Substitutions in a minibinder against a Cellvibrionales ABC transporter

The target was an ABC transporter from Cellvibrionales, possibly a single domain of it.

Target sequence: MTFMIIPLSAIAEVQDDKFESLNRALFNFNENIDVLFLKPLAQLYVKLMPEPFEQAVSSMVANLNEVTTATNCGLQGKAQEMFRSSGRFLINTSIGLGGLLDVAHSVFDLESVPSEDFGQTLAVWGVSQGPYLVLPLVGPSSVRDASGTVFGGFTNPVNFYSEVDGRNAIRALSLVSIRGELLGVGEIVTGDRYIFVRDVYQQKRQYSIMDGVVEDDFDLDDDY

Starting binder: QSDELYLIPKKKKPLVLLFDMPRGSPYFREALKIIKKFVASGGSEEAIDEAVEELRELVRRQR

Predicted structure:
């Protein structure tokens, strides 16, 4: 049973979503692009490709992200995480056939670190989050994280590949692969889809702050 | 720590837990299976509780 905390939460909607009408327009734009193009392409991809191929592509895409994670860990002073992410990239790129196989995990028990991006680096450097903001084609963000996306391209190895058609192919394959993994997951979303997604984004950030206490809080939230 | 500022509505917990995991990890793939099983079951209150418990255990094992 949900408890009577809701009236205060209903009032909070107004104070933190300063750009709500713009954000809703961009959210609807992203939904239209998804419904018309990305979701159908992802459904076709999942239907035509065997699951081992899908997993291999997912691993290759994640391997590209290890460079972004390592760079941002270095910028944040997280030396052990930087070296772990770098080591994973080197192993999986060489022995793992460009990341198609996660050899670092399966053979060396070298586990992933949490992904890092430039928005998180800005947070570590003391930049406050700012208001909630939906980015076109990217989705939920904030003023800080959006600034990280715009100015953080130097951490993404795909941006340094000189051939334009190759870059766009890698980006398209990555996007289709990611969306394909999430097929069916969107059915969890109920009610006003914009508000649901906004709340998930904001609570994910609070969940990270509450590290070490979250499991008990989930149980208490169920009772309230 | 479990005050109203940190409340997570039950229906949003599975996605919050999913996105706490590194993409591409075996734990992320396992979490996706749990969520898709829950969605396929029709999303009852009992199914949500079961999914959240499975996801919490998976997060605990990752950390």
């Amino acid at each position: 049973m949900t408890f009577m905390i809701i009236p205060l939460s209903a009032i909070a909607e107004v104070q933190d979503d300063k750009f709500e009408s713009l954000n809703r327009a961009l959210f609807n734009f992203n939904e239209n692009i998804d419904v018309l193009f990305l979701k159908p392409l992802a459904q076709l991809y999942v239907k035509l490709m065997p699951e081992p191929f899908e997993q291999a592509v997912s691993s290759m895409v994640a391997n590209l992200n290890e460079v972004t994670t390592a760079t941002n860990c270095g910028l944040q002073g997280k030396a052990q995480e930087m070296f772990r992410s770098s080591g994973r990239f080197l192993i999986n790129t060489s022995i793992g056939l460009g990341g198609l196989l996660d050899v670092a995990h399966s053979v060396f028990d070298l586990e992933s670190v949490p992904s890092e991006d430039f928005g998180q680096t800005l947070a570590v450097w003391g930049v406050s989050q700012g208001p909630y903001l939906v980015l076109p084609l990217v989705g939920p963000s904030s003023v800080r994280d959006a600034s990280g996306t715009v100015f953080g391209g130097f951490t993404n190895p795909v941006n340094f590949y000189s051939e334009v058609d190759g870059r766009n192919a890698i980006r398209a394959l990555s996007l289709v692969s990611i969306r394909g993994e999430l097929l069916g997951v969107g059915e969890i979303v109920t009610g006003d889809r914009y508000i649901f997604v906004r709340d998930v984004y904001q609570q994910k950030r609070q969940y990270s702050i509450m590290d070490g206490v979250v499991e008990d809080d989930f149980d208490l939230d169920d009772d309230y | 720590q479990s005050d109203e500022l940190y409340l997570i509505p039950k229906k949003k917990k599975p996605l919050v837990l999913l996105f706490d995991m590194p993409r591409g990890s075996p734990y992320f793939r396992e979490a996706l299976k749990i969520i898709k099983k829950f969605v396929a079951s029709g999303g009852s209150e009992e199914a949500i509780d079961e999914a959240v418990e499975e996801l919490r255990e998976l997060v605990r094992r990752q950390r």

The site was largely helical, with a hydrophobic patch at target Val185, Ile188, Phe196 and Val200, the charged Glu181 and Asp199, and a stretch from Gln203 to Tyr207. The binder was a three-helix protein of 63 residues. Nothing here was made or tested; all structures and binding effects were computed. Each variant was compared with its parent, the best design up to that point.

1. Gly24Asp/Ile35Met altered a binder loop glycine that grazed target Ala62 and Asp102, and a helix 2 isoleucine resting on target Val185. The predicted effect was to reduce binding sharply. No reliable complex emerged, though an aspartate so near Asp102 may have been repelled.

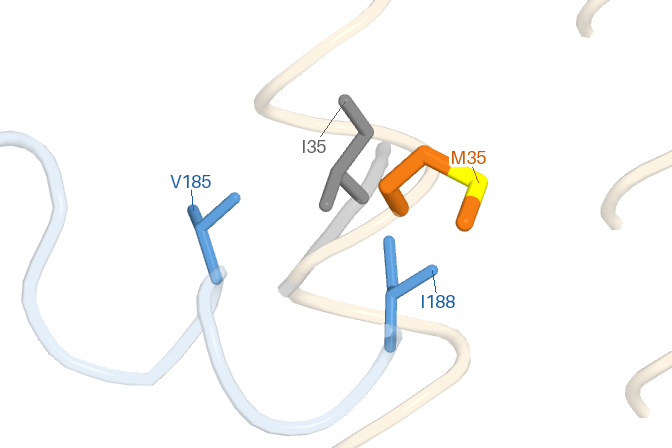
Ile35Met overlaid on the parent's pose near target Val185 and Ile188, with the old side chain gray, the new one orange and target residues blue. The close-ups each come from a single predicted structure, whose polar contacts are dashed; the text follows the consensus of the predictions, so the two can differ.

2. Leu7His/Lys13Asn/Leu15Ile changed helix 1. Leu7 had brushed target Gln203, Lys13 had lain against Phe218 and hydrogen-bonded to its backbone, and Leu15 had sat on Ile188, Phe196 and Val200. The variant gave looser predicted binding. The pose moved: His7 met target Leu8, Asn13 lost Phe218, and both Ile15 and binder Lys12 lost Phe196. The shorter asparagine and β-branched isoleucine may have lacked the necessary reach.

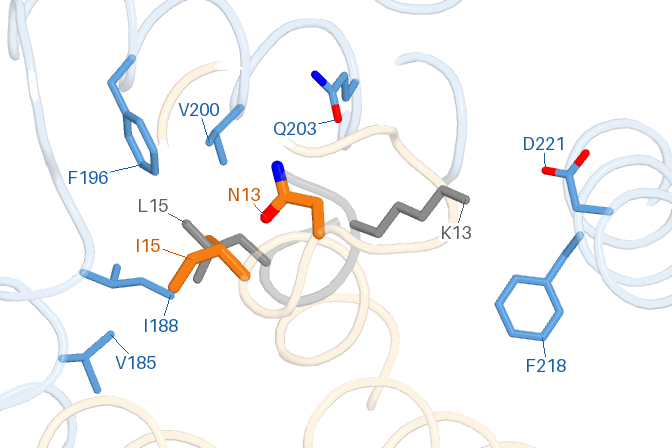
Leu15Ile and Lys13Asn with target Ile188, Phe196, Val200 and Phe218.

3. Tyr6Phe/Leu17Lys replaced a helix 1 tyrosine that skimmed target Asp221 and a leucine lying against target Tyr207. Interaction was strongly disfavoured in the prediction, with no dependable pose. A charge replacing leucine beside the ring was a plausible cause, though untested alone.

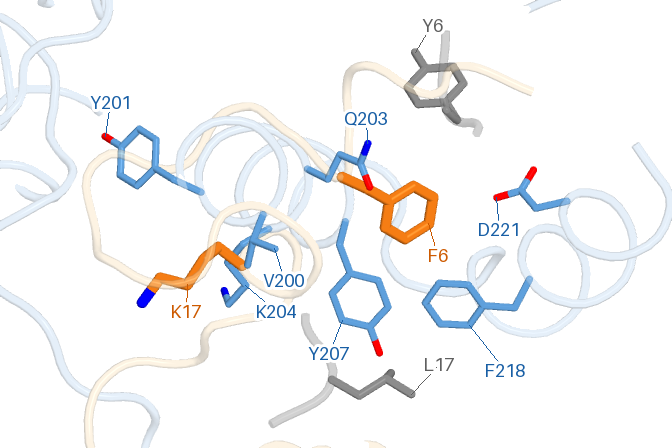
Tyr6Phe and Leu17Lys overlaid on the parent's pose near target Tyr207 and Asp221.

4. Phe19Lys/Pro26Tyr involved Phe19 in helix 1, against target Lys204, and Pro26 in helix 2, against target His105. The pair greatly lowered predicted binding and left the placement uncertain. Lysine facing lysine could have been repulsive, and tyrosine may have been too bulky for the proline's place.

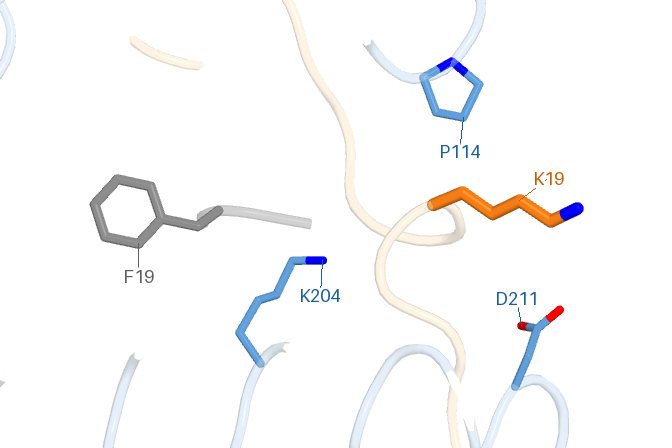
Phe19Lys overlaid on the parent's pose near target Pro114, Lys204 and Asp211.

5. Glu4Leu/Asp20Trp/Val59Phe touched helices 1 and 3. Glu4 had grazed target Leu8, Asp20 had rested on Tyr207, and Val59 had just reached that same ring. Predicted affinity fell steeply, and no convincing complex formed. The larger aromatics may have crowded Tyr207.

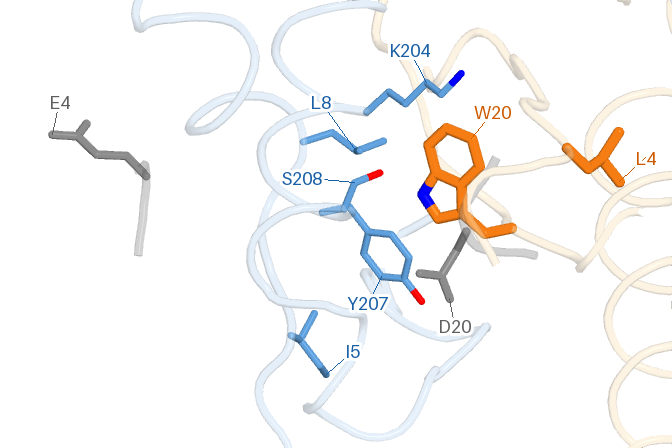
Asp20Trp and Glu4Leu with target Leu8, Lys204, Tyr207 and Ser208.

6. Asp49Glu/Arg63Lys changed a helix 3 aspartate without a consistent target partner and the terminal arginine, which formed a salt bridge with target Asp211. This was probably a far weaker binder than the parent, and its pose was unresolved. Both charges were conserved, so the guanidinium geometry may have mattered, but the contacts did not explain so large a loss.

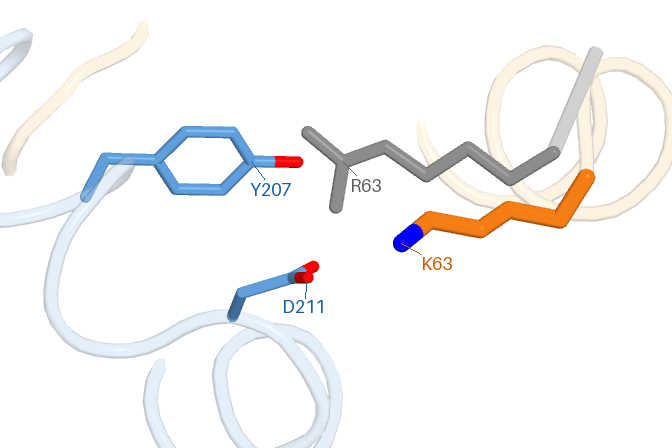
Arg63Lys overlaid on the parent's pose near target Tyr207 and Asp211.

7. Pro9Met/Val39Ile replaced a helix 1 proline that brushed target Gln203 and a helix 2 valine on target Ile188. The predicted effect was to improve binding. Ile39 spanned Val185, Glu187 and Ile188, whereas Met9 only skimmed Phe218. Binder Lys11 also gained Phe196, although a few other contacts lapsed. The extra carbon of isoleucine probably covered the patch better, though its effect was not isolated. This variant became the parent.

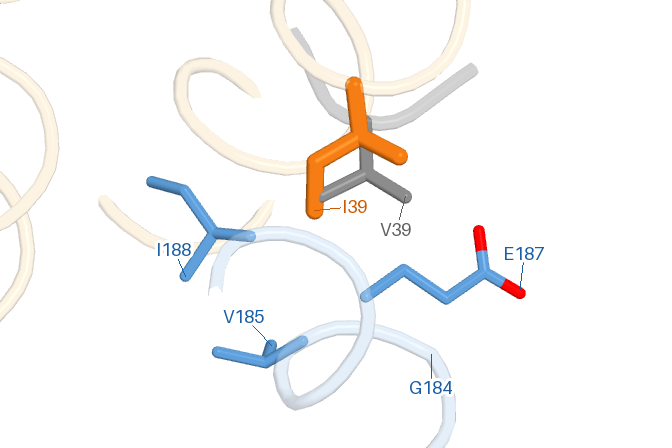
Val39Ile with target Val185, Glu187 and Ile188.

8. Gln1Pro/Asp20Ser/Ser25Thr changed two loop residues that had no regular hold on the target, along with Asp20 against target Tyr207. The variant gave much looser predicted binding and no trustworthy pose. Serine here, like tryptophan earlier, accompanied a large loss, hinting that aspartate's size or charge suited the position.

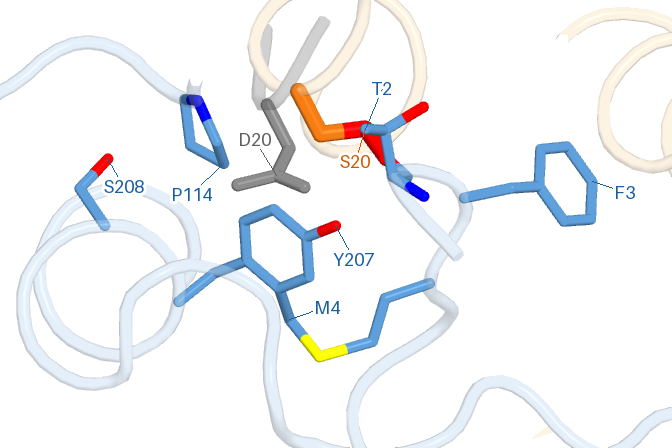
Asp20Ser with target Pro114, Tyr207 and Ser208.

9. Arg23Ser/Leu32Met removed a loop arginine that lay along target Ile178, hydrogen-bonded to Ser177 and paired with Glu181, and a helix 2 leucine that also leaned on Glu181. Interaction was predicted to be heavily disfavoured, and the binder could not be placed reliably. Serine presumably supplied neither the reach nor the charge of arginine.

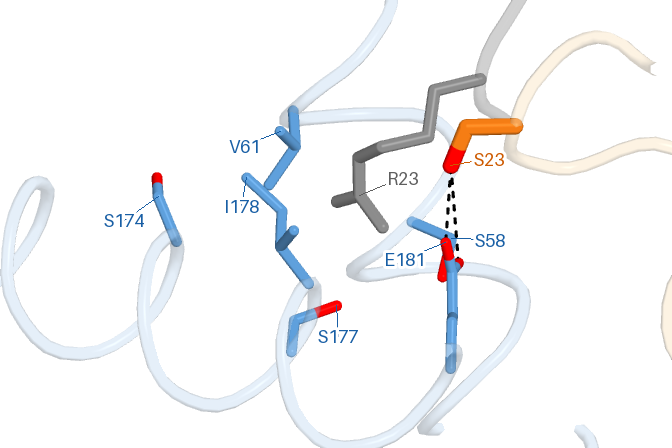
Arg23Ser with target Ser177, Ile178 and Glu181.

10. Lys10Met/Arg23Met/Pro26Ile altered the same arginine, a helix 1 lysine with no stable partner, and the proline against target His105. These substitutions sharply lowered predicted binding, again without a credible complex. Methionine offered length but no charge, consistent with a need for arginine's polar end, although Ile26 could equally have been responsible.

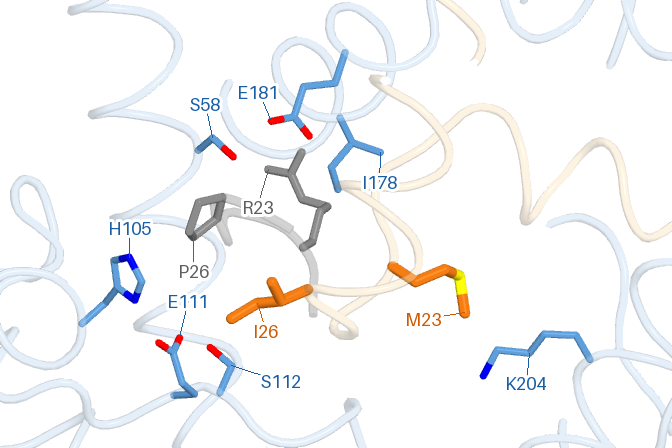
Arg23Met and Pro26Ile overlaid on the parent's pose near target His105, Ile178 and Glu181.

11. Met9Pro/Pro14Ala/Tyr27Leu restored the original residue where Met9 had skimmed target Phe218. It also replaced Pro14, which sat on Ile188 from helix 1, and Tyr27, which grazed Glu111 from helix 2. Predicted affinity rose greatly. Pro9 met Tyr224 and Leu27 settled against Glu111, while Ala14 made no lasting contact. Binder Leu15 engaged Phe196, Asp20 reached Pro114, and the Gly24 backbone hydrogen-bonded to Glu181. Removing a mid-helix proline may have regularized helix 1, and leucine may have let the neighbouring loop seat closer. This variant became the parent.

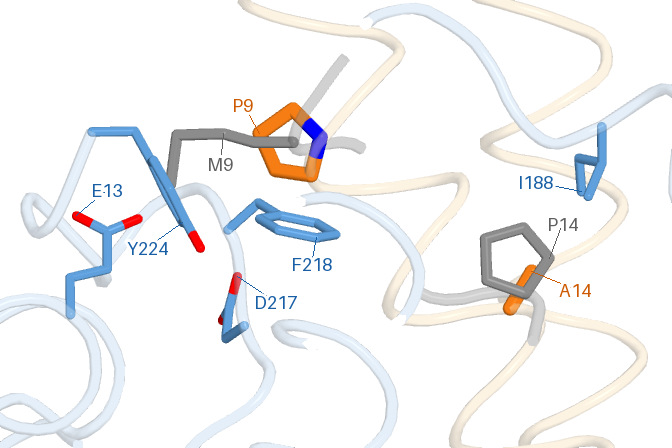
Met9Pro and Pro14Ala with target Ile188, Phe218 and Tyr224.

12. Val16Leu/Phe19Ile/Leu27Ile exchanged hydrophobic residues. Val16 had nestled among target Gln203, Lys204 and Tyr207, Phe19 had touched Leu182 and Lys204, and Leu27 had met Glu111. This was probably a weaker binder than the parent. The pose shifted, Leu16 lost Tyr207, Ile19 lost Leu182, and Ile27 came away from the target. Side-chain shape evidently mattered as well as hydrophobicity.

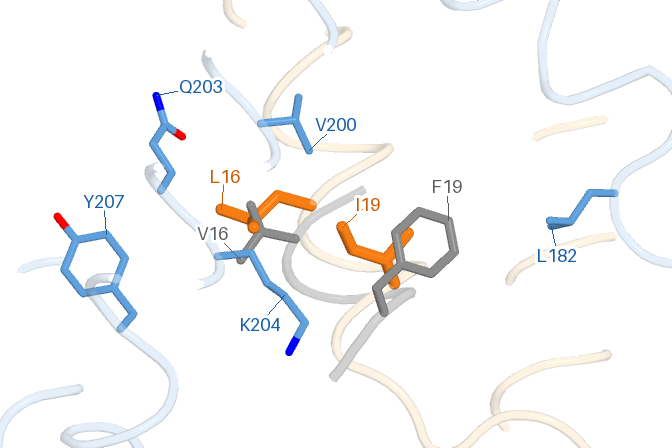
Val16Leu and Phe19Ile with target Leu182, Gln203, Lys204 and Tyr207.

13. Ile8Val/Phe28Val/Ile39Val shortened Ile8, which brushed target Thr190 and Phe196; Phe28, which lay on Glu181 and Leu182 from helix 2; and Ile39, which spanned Val185, Glu187 and Ile188. The predicted effect was to reduce binding greatly. Val8 gained a firmer contact with Phe196, but Val28 lost its partners, Val39 lost Val185, and the hydrogen bond from binder Gly24 disappeared. Helix 2 probably needed the bulk to reach this surface.

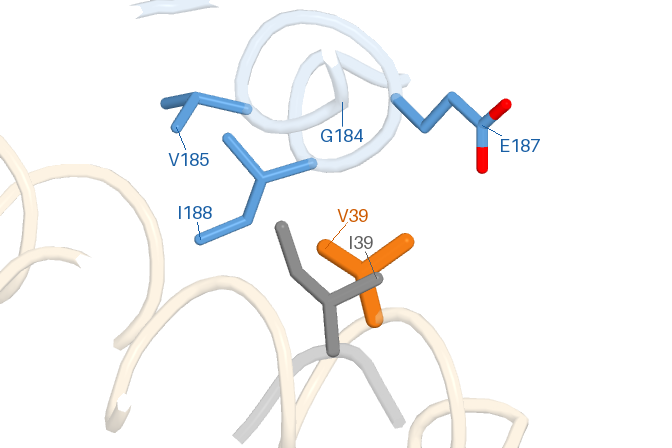
Ile39Val with target Val185, Glu187 and Ile188.

14. Gln1Pro/Leu27Tyr changed the free N-terminal residue and put tyrosine back where leucine met target Glu111. The variant gave looser predicted binding. Pro1 stayed clear of the target and Tyr27 only grazed Glu111, while binder Asp20 lost Pro114, Pro22 lost Val113 and Gly24 lost its hydrogen bond. Since position 1 made no steady contact either way, this suggested that Leu27 helped seat the loop.

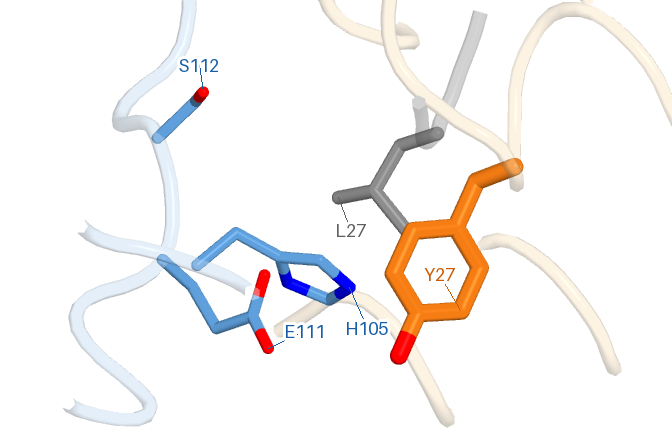
Leu27Tyr with target His105, Glu111 and Ser112.

15. Pro26Ser/Lys36Arg altered helix 2, where Pro26 rested on target Asp102 and His105 and Lys36 hydrogen-bonded to the backbone of Glu181 and Leu183. Predicted binding was essentially unaffected. Ser26 kept His105 and hydrogen-bonded to Asp102, and Arg36 preserved the backbone bonds, so each probably filled the old role. The parent was retained.

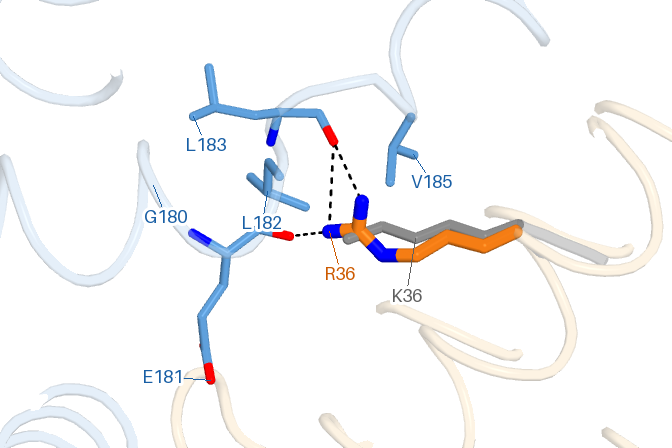
Lys36Arg with target Glu181, Leu182 and Leu183.

The best design was variant 11, which differed from the start by Pro14Ala/Tyr27Leu/Val39Ile. It had a confidently modelled interface and far better predicted binding than the starting binder.

Final binder: QSDELYLIPKKKKALVLLFDMPRGSPLFREALKIIKKFIASGGSEEAIDEAVEELRELVRRQR

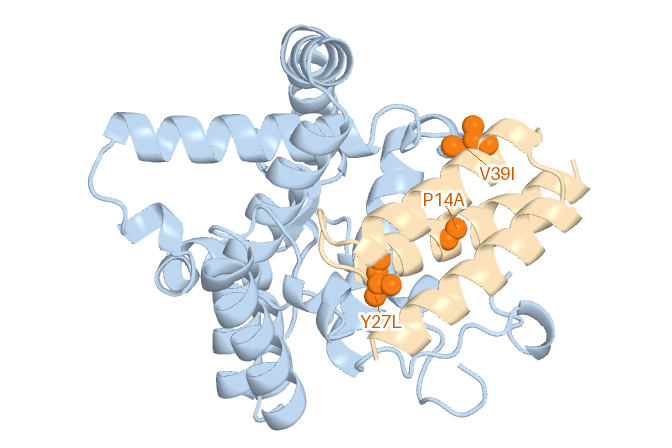
The final complex, with the target pale blue, the binder pale orange and side chains that differ from the start shown as orange spheres.

The predictions favoured well-fitted hydrophobic side chains over the target's central patch: binder Leu15 on Ile188, Phe196 and Val200, and Ile35, Phe38 and Ile39 around Val185 and Ile188. Binder Val16, Leu17 and Asp20 suited target Tyr207, the aromatic Phe19 and Phe28 reached Leu182, and Leu27 fitted against Glu111. Alanine at binder position 14 accompanied the largest gain, perhaps by steadying the helix.

At the polar margins, the models kept binder Lys12 paired with target Asp199, Lys13 along Phe218, Arg23 on Ile178 and Arg63 at Asp211. They accepted lysine or arginine at binder position 36 as a donor to the target backbone, small proline or serine at 26, and glycine at 24 beside Glu181. Because substitutions came in groups, each preference remains an inference. On that footing, the predictions argued against lysine at 17 or 19, bulky residues at 20, 26 or 27, replacing either Arg23 or Arg63, and trimming the hydrophobic residues at 28 and 39.